Recognition of a Halobacteriales nucleotidyltransferase domain protein by a nanobody

A protein surface that mixes carboxylates, exposed backbone and a few nonpolar side chains sets a partner conflicting demands. Covering the nonpolar groups is favorable, but it strips water from their polar neighbours, which then need new partners. The site considered here, formed by helices and loops of a polymerase beta nucleotidyltransferase domain-containing protein from unclassified Halobacteriales, poses this problem to a nanobody of 115 residues. All structures and binding effects described are inferred by computation, and none is measured.

Target sequence: MPTMIAADADTPVDTEAVRSVLCDHPVEFAVLFGSAARGEFHGESDVDVGVVFESFRTVRAYRTAREELIADLMSATGRNEIDLVDLDDAEPSVARHALSDAVVLLGDTARLSDLRDRYRVDENDSEFRTRLDRALERAGS

Starting nanobody: EVQLVESGGGLVQTGDSLRLSCAASGSTSGIRLMAWFRQAPGKQRELVARVYTSGHESYADFAKVRFTISRDTAKQTVYLQMSSLRPEDTAVYYCAVRKFGEYYWGQGTQVTVSS

Predicted starting complex, target first:
């Protein structure tokens, strides 16, 4: 729909349209994140979607499914740029960002908690190793 | 606008195999998946299996072992191979396609499994 009059200015992402697209694809779980999820979305902002795909037998099938989903999301939102994050295969910092203020679009909301736990930084382990390394460096100098 | 023609249903005995076919014709652009559903008497319609344009297949838990979905892309046809049939598989089986977020349904084909 070419909503040329007001769509880009203050129009939020049509989450029902996005959800409908997601149901056409082999997606088990999906979230909206970024500016759209925070209500800060503007006409030039990317639409940021995090997904968990069903398991694929081949890289070709995965790549095709990903490309088709992106194309359909572009069509449904009217955007040329879709930021699609695979929550099962993302760099941890990217996944944590996608999950921080996420709005669930599809799937069990308990999955959101499980994913957040999976990508949580263990501050105690990380900070301990950093302090130990620094202490060892100082002792050796 | 999209037309779905199912075939292959019938009366069979416990332990038999049966292959259902569904051809899609007419306005087929925008189809992302084809699927089989079933509805037993007094029950809600339930998904059996689906196959996506990517070639990815997914199955309901009850179907994972005994049923296989497949697709002939050139003919826009989907098949359901059913093995080791049981009386509880008795149902009307419906072919469906999903196009632009909506399901489109065939007329259904009866499968009856006698003990």
């Amino acid at each position: 729909m070419p909503t040329m009059i007001a769509a880009d200015a203050d129009t939020p992402v049509d989450t029902e349209a996005v959800r409908s697209v997601l149901c056409d694809h082999p997606v088990e779980f999906a979230v909206l994140f970024g500016s759209a999820a925070r209500g800060e979305f503007h006409g030039e902002s990317d639409v940021d979607v995090g997904v968990v795909f069903e398991s694929f037998r081949t890289v070709r099938a995965y790549r095709t499914a990903r490309e088709e989903l992106i194309a359909d999301l572009m069509s449904a939102t009217g955007r040329n740029e879709i930021d699609l994050v695979d929550l099962d295969d993302a760099e941890p910092s990217v996944a944590r960002h996608a999950l921080s203020d996420a709005v669930v679009l599809l799937g069990d909301t308990a999955r959101l908690s499980d994913l957040r736990d999976r990508y949580r930084v263990d501050e105690n382990d990380s900070e301990f190793r950093t302090r130990l390394d620094r202490a060892l460096e100082r002792a050796g100098s | 606008e999209v037309q779905l023609v199912e075939s292959g249903g019938g009366l069979v005995q416990t332990g038999d195999s049966l292959r259902l076919s569904c051809a899609a014709s007419g306005s087929t652009s925008g189809i992302r998946l084809m699927a089989w559903f079933r509805q037993a008497p007094g029950k809600q319609r339930e998904l059996v299996a689906r196959v996506y344009t990517s070639g990815h297949e997914s199955y309901a838990d009850f179907a994972k072992v005994r049923f296989t979905i497949s697709r002939d892309t050139a003919k826009q046809t989907v098949y359901l191979q059913m093995s080791s049939l049981r009386p509880e598989d008795t149902a009307v089986y419906y072919c469906a396609v999903r196009k632009f977020g909506e399901y489109y349904w065939g007329q259904g084909t009866q499968v009856t499994v006698s003990s």

Residues are numbered sequentially along each chain, without an antibody numbering scheme. At the outset, the nanobody's loops CDR1 and CDR3 converge on target Asp24, while CDR2 lies over target Pro26, Glu54 and Phe56. Each variant is made from, and compared with, the parent sequence, meaning the best design up to that point.

1. The variant p.Leu33Trp/p.Tyr52Leu, altering CDR1 and CDR2, is predicted to boost binding. Binder Leu33 only rests against target Asp24, whereas tryptophan keeps that contact and adds a hydrogen bond to the backbone of target Cys23, a role suited to its ring NH. At binder position 52, tyrosine covers target Asp24, His25 and Pro26, and leucine retains just Pro26. Nearby, binder Arg32 gains a salt bridge to Asp24, and binder Arg50 gains hydrogen bonds to the backbone of Cys23 and His25. These additions plausibly outweigh the loss of Arg32's packing against target His25 and Glu68 and of the hydrogen bond from binder Thr53 to Glu68. Neither change can be credited alone, and both enter the parent sequence.

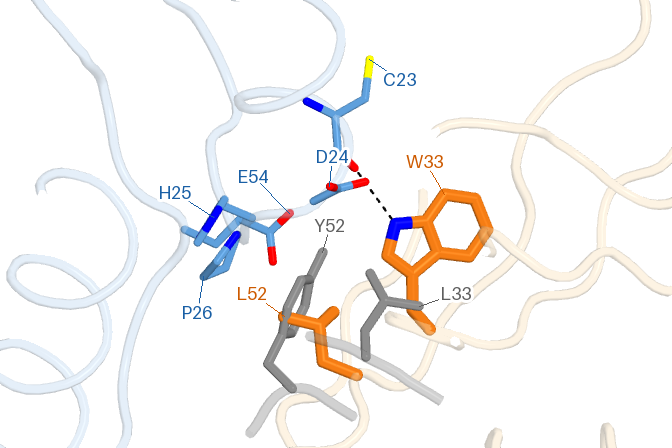
The changes p.Leu33Trp/p.Tyr52Leu beside target Cys23, Asp24, His25, Pro26 and Glu54, with old side chains gray, new ones orange and target residues blue. Here and below, any dashes link polar atoms that lie close in one sampled model; some don't hold up in repeat predictions, and the text doesn't count them.

2. With p.His56Gly/p.Ser58Glu, both in CDR2, computed binding goes down sharply. In the parent sequence, binder His56 lies against target Pro26, Glu54 and Phe56, and both it and binder Ser58 form hydrogen bonds to Glu54. The variant cannot be placed reliably on the target, so its contacts are unknown. Glycine presumably leaves a gap, while glutamate would bring a negative charge up to the Glu54 carboxylate. The pair is discarded.

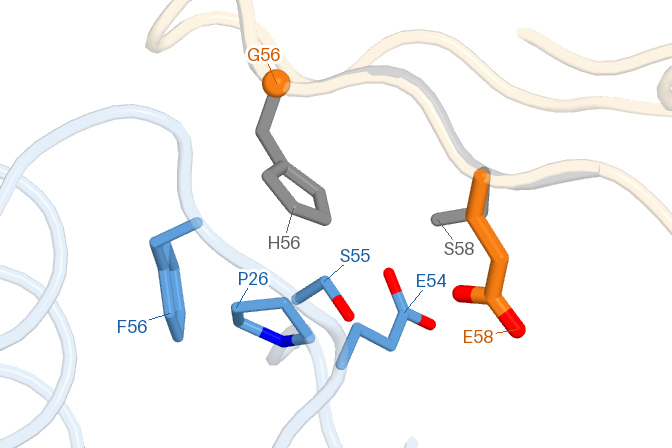
The variant p.His56Gly/p.Ser58Glu laid onto the parent's pose, near target Pro26, Glu54, Ser55 and Phe56.

3. The CDR3 variant p.Arg98Val/p.Gly101Ser scores far below the parent sequence and is dropped. Binder Arg98 forms a salt bridge with target Asp24 and hydrogen-bonds to the side chain and backbone of target Ser20, which binder Gly101 only grazes. No dependable arrangement emerges for the variant. Short, uncharged valine could make none of arginine's polar contacts, so it is the likelier cause, although serine may contribute.

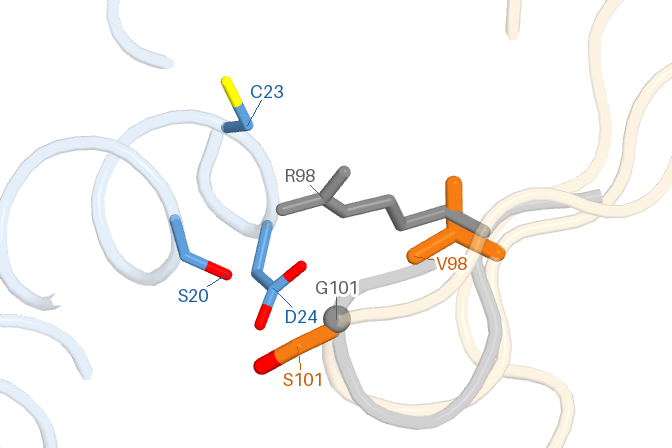
The variant p.Arg98Val/p.Gly101Ser superposed on the parent's pose, with target Ser20, Cys23 and Asp24.

4. The single CDR2 change p.Arg50Tyr is predicted to destabilize the complex severely. Binder Arg50 pairs with target Glu54 while donating hydrogen bonds to the backbone of target Cys23 and His25, thus linking separate stretches of the chain. Tyrosine has neither the charge nor the spread of donors of a guanidinium group, which may be why the model finds no convincing fit. Arginine stays.

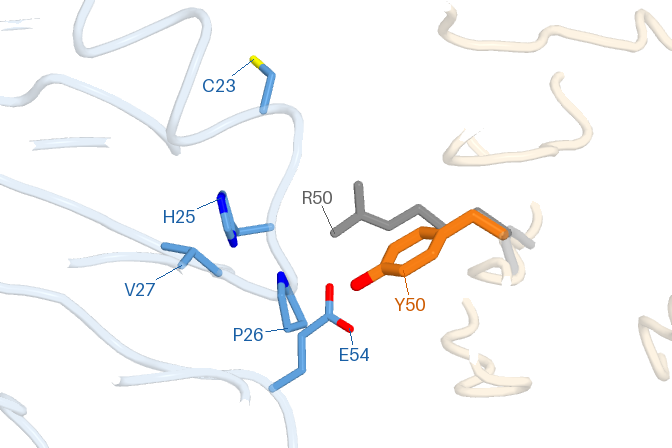
The change p.Arg50Tyr laid onto the parent's pose, among target Cys23, His25, Pro26, Val27 and Glu54.

5. For p.Arg50Tyr/p.Gly101Arg, the modelled interaction gets much weaker. The arginine that pairs with target Glu54 is again removed, and another appears in CDR3, where glycine lightly brushes target Ser20. The net charge of the parent sequence is preserved, yet the nanobody's position remains uncertain. This suggests that the location of a positive charge matters more than the total. Neither change is kept.

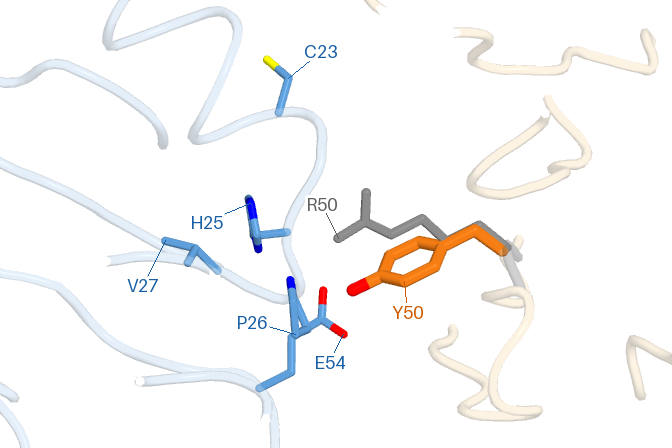
The p.Arg50Tyr change of this variant, superposed on the parent's pose near target Cys23, His25, Pro26 and Glu54.

6. Combining CDR2 and CDR3 changes in p.Glu57Ser/p.Gly101Gln is predicted to diminish binding greatly. Binder Glu57 has only marginal contact with target Glu54, as does binder Gly101 with target Ser20, and the variant yields no trustworthy complex. These contacts do not explain so large an effect. Glycine may permit a loop shape that other residues disfavor, but it is never changed alone. The parent sequence stands.

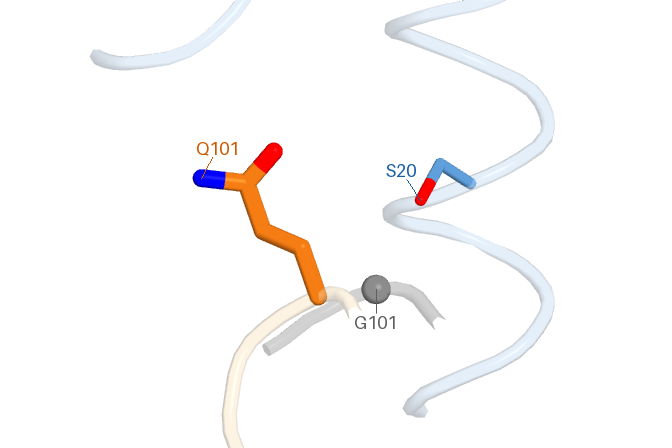
The change p.Gly101Gln laid onto the parent's pose, next to target Ser20.

7. With p.Leu52Met in CDR2, computed binding is essentially unchanged. The longer, flexible methionine reaches target His25 as well as Pro26, but binder Arg50 loses its hydrogen bonds to the backbone of target Cys23 and His25. The gain and loss appear to cancel, and the parent sequence keeps leucine.

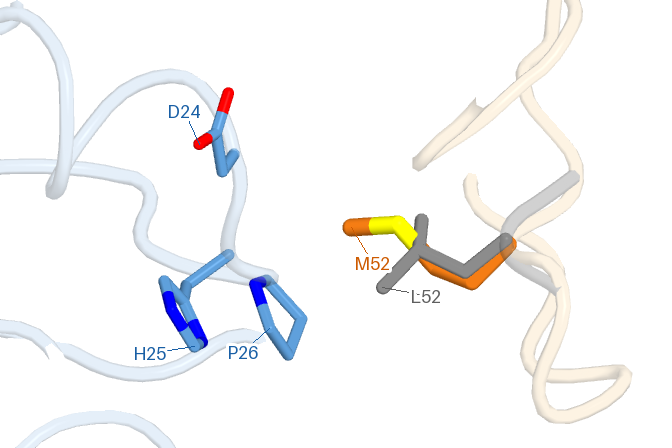
The change p.Leu52Met beside target Asp24, His25 and Pro26.

8. The variant p.Trp33Tyr/p.Leu52Val scores far below the parent sequence. Binder Trp33 contacts target Asp24 and the backbone of Cys23, while binder Leu52 meets target Pro26; no reliable contacts can be assigned to their replacements. Tyrosine is also an aromatic donor, but its hydroxyl sits differently from the indole NH, and valine may be too short to reach the proline. Either could be responsible, and both are set aside.

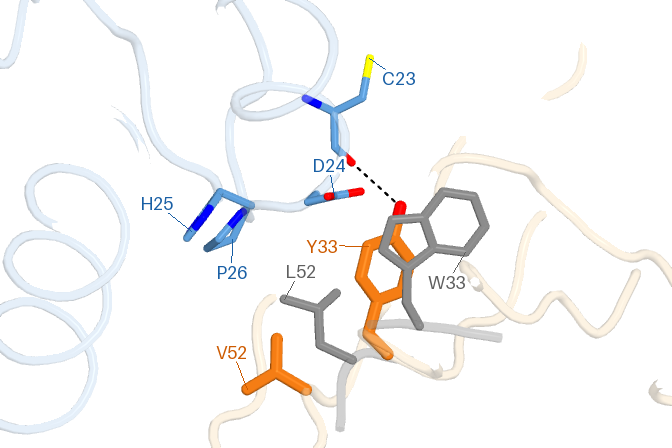
The changes p.Trp33Tyr/p.Leu52Val with target Cys23, Asp24, His25 and Pro26.

9. The pair p.Leu52Phe/p.Phe100Gly, in CDR2 and CDR3, is predicted to stabilize the complex. Binder Phe52 extends leucine's contact with target Pro26 to include His25, while binder Arg50 gives up its hydrogen bond to the target Cys23 backbone. An aromatic face is generally a good partner for proline and histidine rings. Binder position 100 has no persistent target contact before or after, although glycine could act through the shape of CDR3, so the gain cannot be assigned to Phe52 alone. Both changes are carried forward.

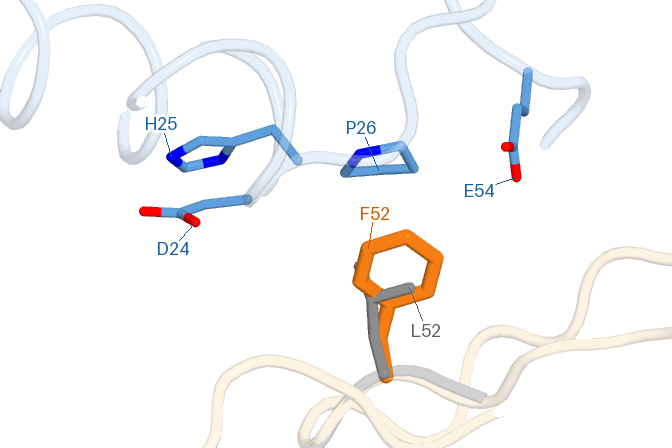
The change p.Leu52Phe near target Asp24, His25, Pro26 and Glu54.

10. With p.Arg98Lys in CDR3, the modelled interaction gets far weaker. Lysine preserves the salt bridge to target Asp24, but the hydrogen bonds to target Ser20 disappear and the nanobody shifts. Charge alone seems insufficient here: arginine's broad, planar end can serve Asp24 and Ser20 together, which lysine's compact ammonium group apparently cannot. Arg98 is retained.

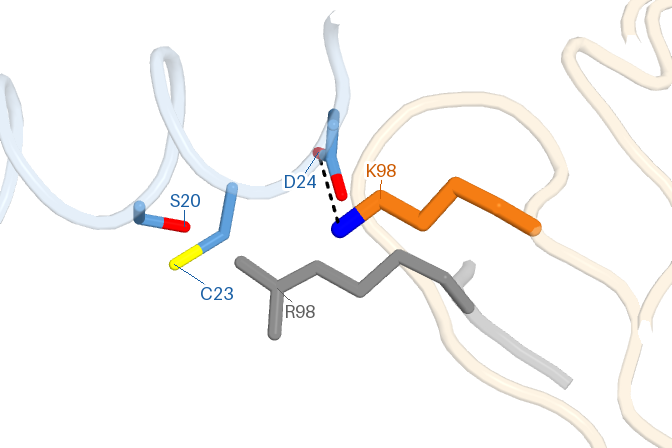
The change p.Arg98Lys beside target Ser20, Cys23 and Asp24.

11. For p.Arg32Ala/p.Tyr103Trp, in CDR1 and CDR3, computed binding goes down steeply. Binder Arg32 forms salt bridges with target Asp24 and Asp72 and a hydrogen bond with target His25, whereas alanine merely touches Asp24. Binder Tyr103 skims target Cys23, and tryptophan makes no lasting contact. Removing the counter-charge from this acidic patch is the more plausible cause, though the changes are not separated. Neither is adopted.

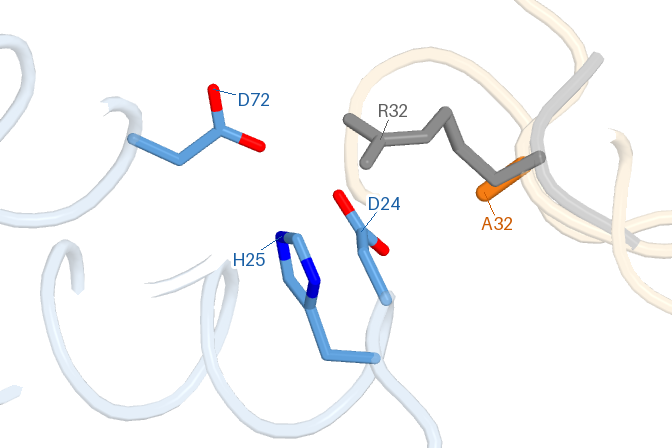
The change p.Arg32Ala with target Asp24, His25 and Asp72.

12. The CDR2 variant p.Arg50His/p.Phe52Leu is predicted to diminish binding severely and is not kept. No well-defined complex results. Histidine is shorter than arginine and mostly neutral, making it an unlikely substitute in the salt bridge to target Glu54. Leucine may also forfeit phenylalanine's contact with target His25, but it is tolerated in an earlier parent sequence, which points mainly to binder position 50.

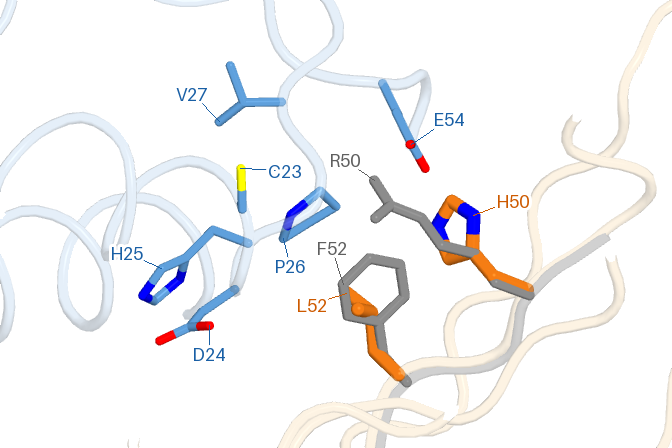
The variant p.Arg50His/p.Phe52Leu laid onto the parent's pose, with target Cys23 through Val27 and Glu54.

13. The change p.Arg50Ser scores far below the parent sequence. Serine offers target Glu54 neither charge nor reach, and the nanobody has no clear placement. Since a small residue fares poorly here just as tyrosine does, the missing arginine is a better explanation than crowding. The parent sequence is unaltered.

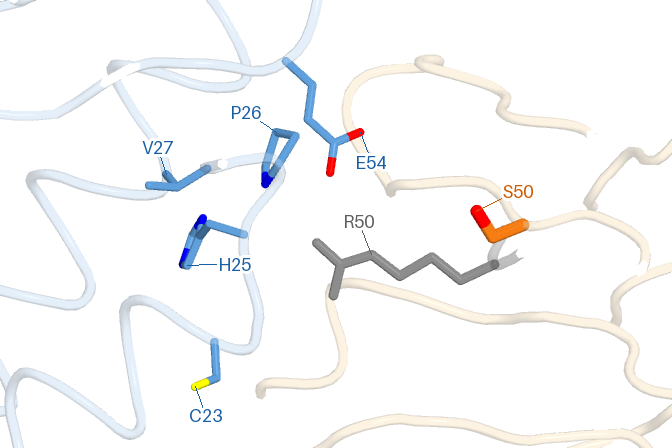
The change p.Arg50Ser among target Cys23, His25, Pro26, Val27 and Glu54.

14. The change p.Arg50Asp is predicted to destabilize the complex greatly. In the parent's arrangement it would set a carboxylate opposite target Glu54, replacing attraction with repulsion. The modelled nanobody instead sits in a different orientation, with binder Asp50 just grazing target Ser75. Arginine again stays.

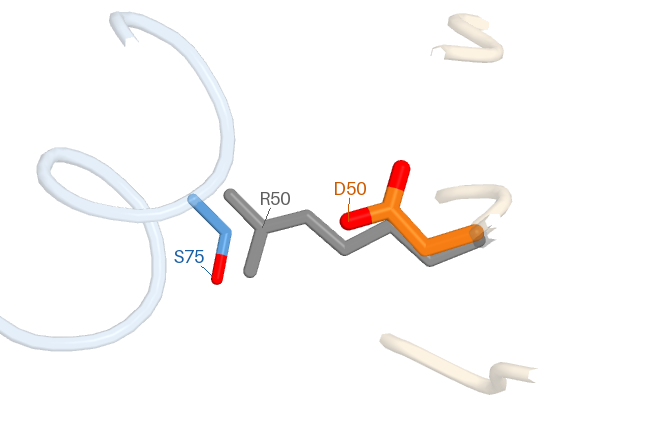
The change p.Arg50Asp near target Ser75, with the parent laid onto the variant's pose.

15. With p.Trp33Ile/p.Glu102Lys, in CDR1 and CDR3, the modelled interaction gets much weaker. Isoleucine still lies against target Asp24, but its side chain cannot hydrogen-bond to the Cys23 backbone. Binder Arg32 also loses its salt bridge to Asp24, and binder Arg98 its hydrogen bonds to target Ser20. A hydrogen bond from binder Thr53 to target Glu68 and packing of binder Ser54 against target Thr64 and Ala65 return without compensating. Tryptophan may therefore help position the neighbouring arginines. Binder residue 102 has no sustained target contact in either form, but an indirect effect of its charge reversal remains possible. The pair is dropped.

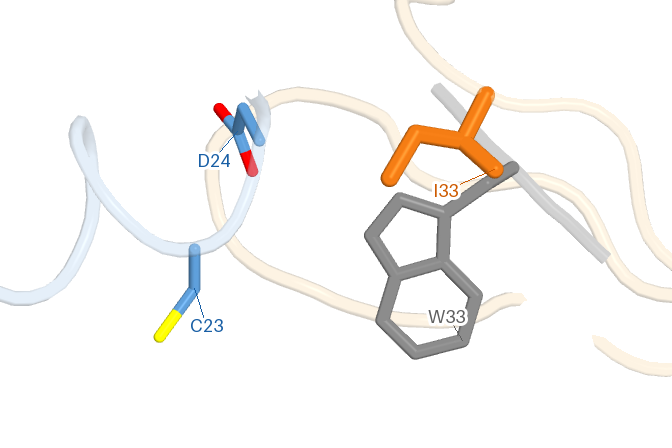
The change p.Trp33Ile beside target Cys23 and Asp24.

16. With p.His56Leu in CDR2, computed binding goes up. Histidine contacts target Pro26, Glu54 and Phe56 and hydrogen-bonds to Glu54, whereas leucine settles against target Phe56, Ala61 and Ala65, a nonpolar patch suited to an aliphatic side chain. The nanobody shifts, bringing its framework Leu47 against target Glu54 and its Ser58 against target Phe56, while binder Tyr59 and target Ser55 form a backbone-to-backbone hydrogen bond. Together these gains appear to outweigh the loss of histidine's hydrogen bond and of the salt bridge between binder Arg32 and target Asp24. The change is kept.

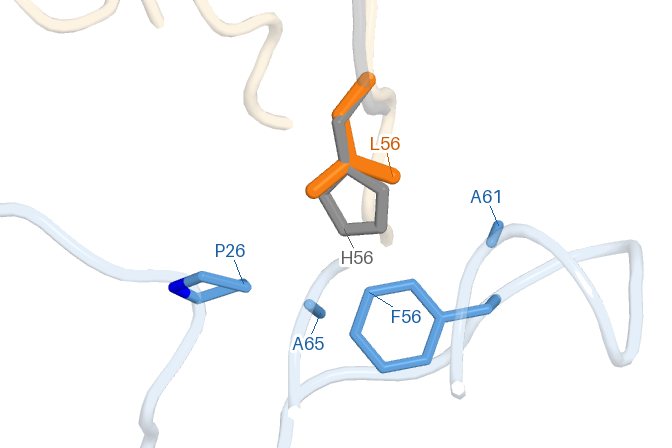
The change p.His56Leu with target Pro26, Phe56, Ala61 and Ala65, the parent being laid onto the variant's pose.

The best design overall is variant 16, which differs from the start by p.Leu33Trp/p.Tyr52Phe/p.His56Leu/p.Phe100Gly. It scores far above the starting nanobody, and its interface is predicted with confidence.

Final sequence: EVQLVESGGGLVQTGDSLRLSCAASGSTSGIRWMAWFRQAPGKQRELVARVFTSGLESYADFAKVRFTISRDTAKQTVYLQMSSLRPEDTAVYYCAVRKGGEYYWGQGTQVTVSS

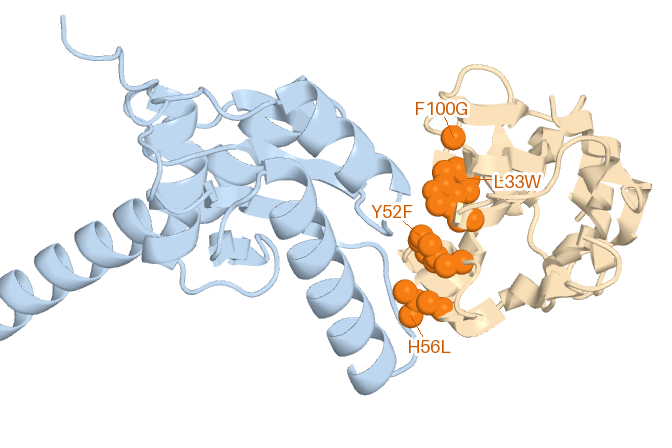
The whole final complex, with the target pale blue, the binder pale orange and the side chains that differ from the start as orange spheres.

For this target, the predictions favor arginines placed precisely against the acidic residues: binder Arg50 at target Glu54, binder Arg98 at target Asp24 and Ser20, and binder Arg32 at target Asp72. Single changes support the first two, while the case for Arg32 rests on a paired change. Beside these charges they favor tryptophan at binder position 33, which combines packing against target Asp24 with a hydrogen bond to the Cys23 backbone, although it too is tested only in pairs.

The nonpolar contacts favor leucine at binder position 56, facing target Phe56, Ala61 and Ala65, and a sizeable hydrophobic residue at position 52, over target His25 and Pro26. Leucine and methionine are about equal there, and phenylalanine appears in the best design. In the final model, binder Ser58 also hydrogen-bonds to target Glu54, and binder Tyr59 and framework residues Asp61, Lys64, Phe67 and Thr68 engage target Ser55 or Arg57, though their individual importance is untested.

The predictions disfavor tyrosine, histidine, serine or aspartate in place of binder Arg50, and even lysine in place of Arg98. With less certainty, because the changes come in pairs, they also disfavor shortening Arg32, replacing Trp33 or Gly101, and combining glycine at binder position 56 with an acid at position 58, next to target Glu54.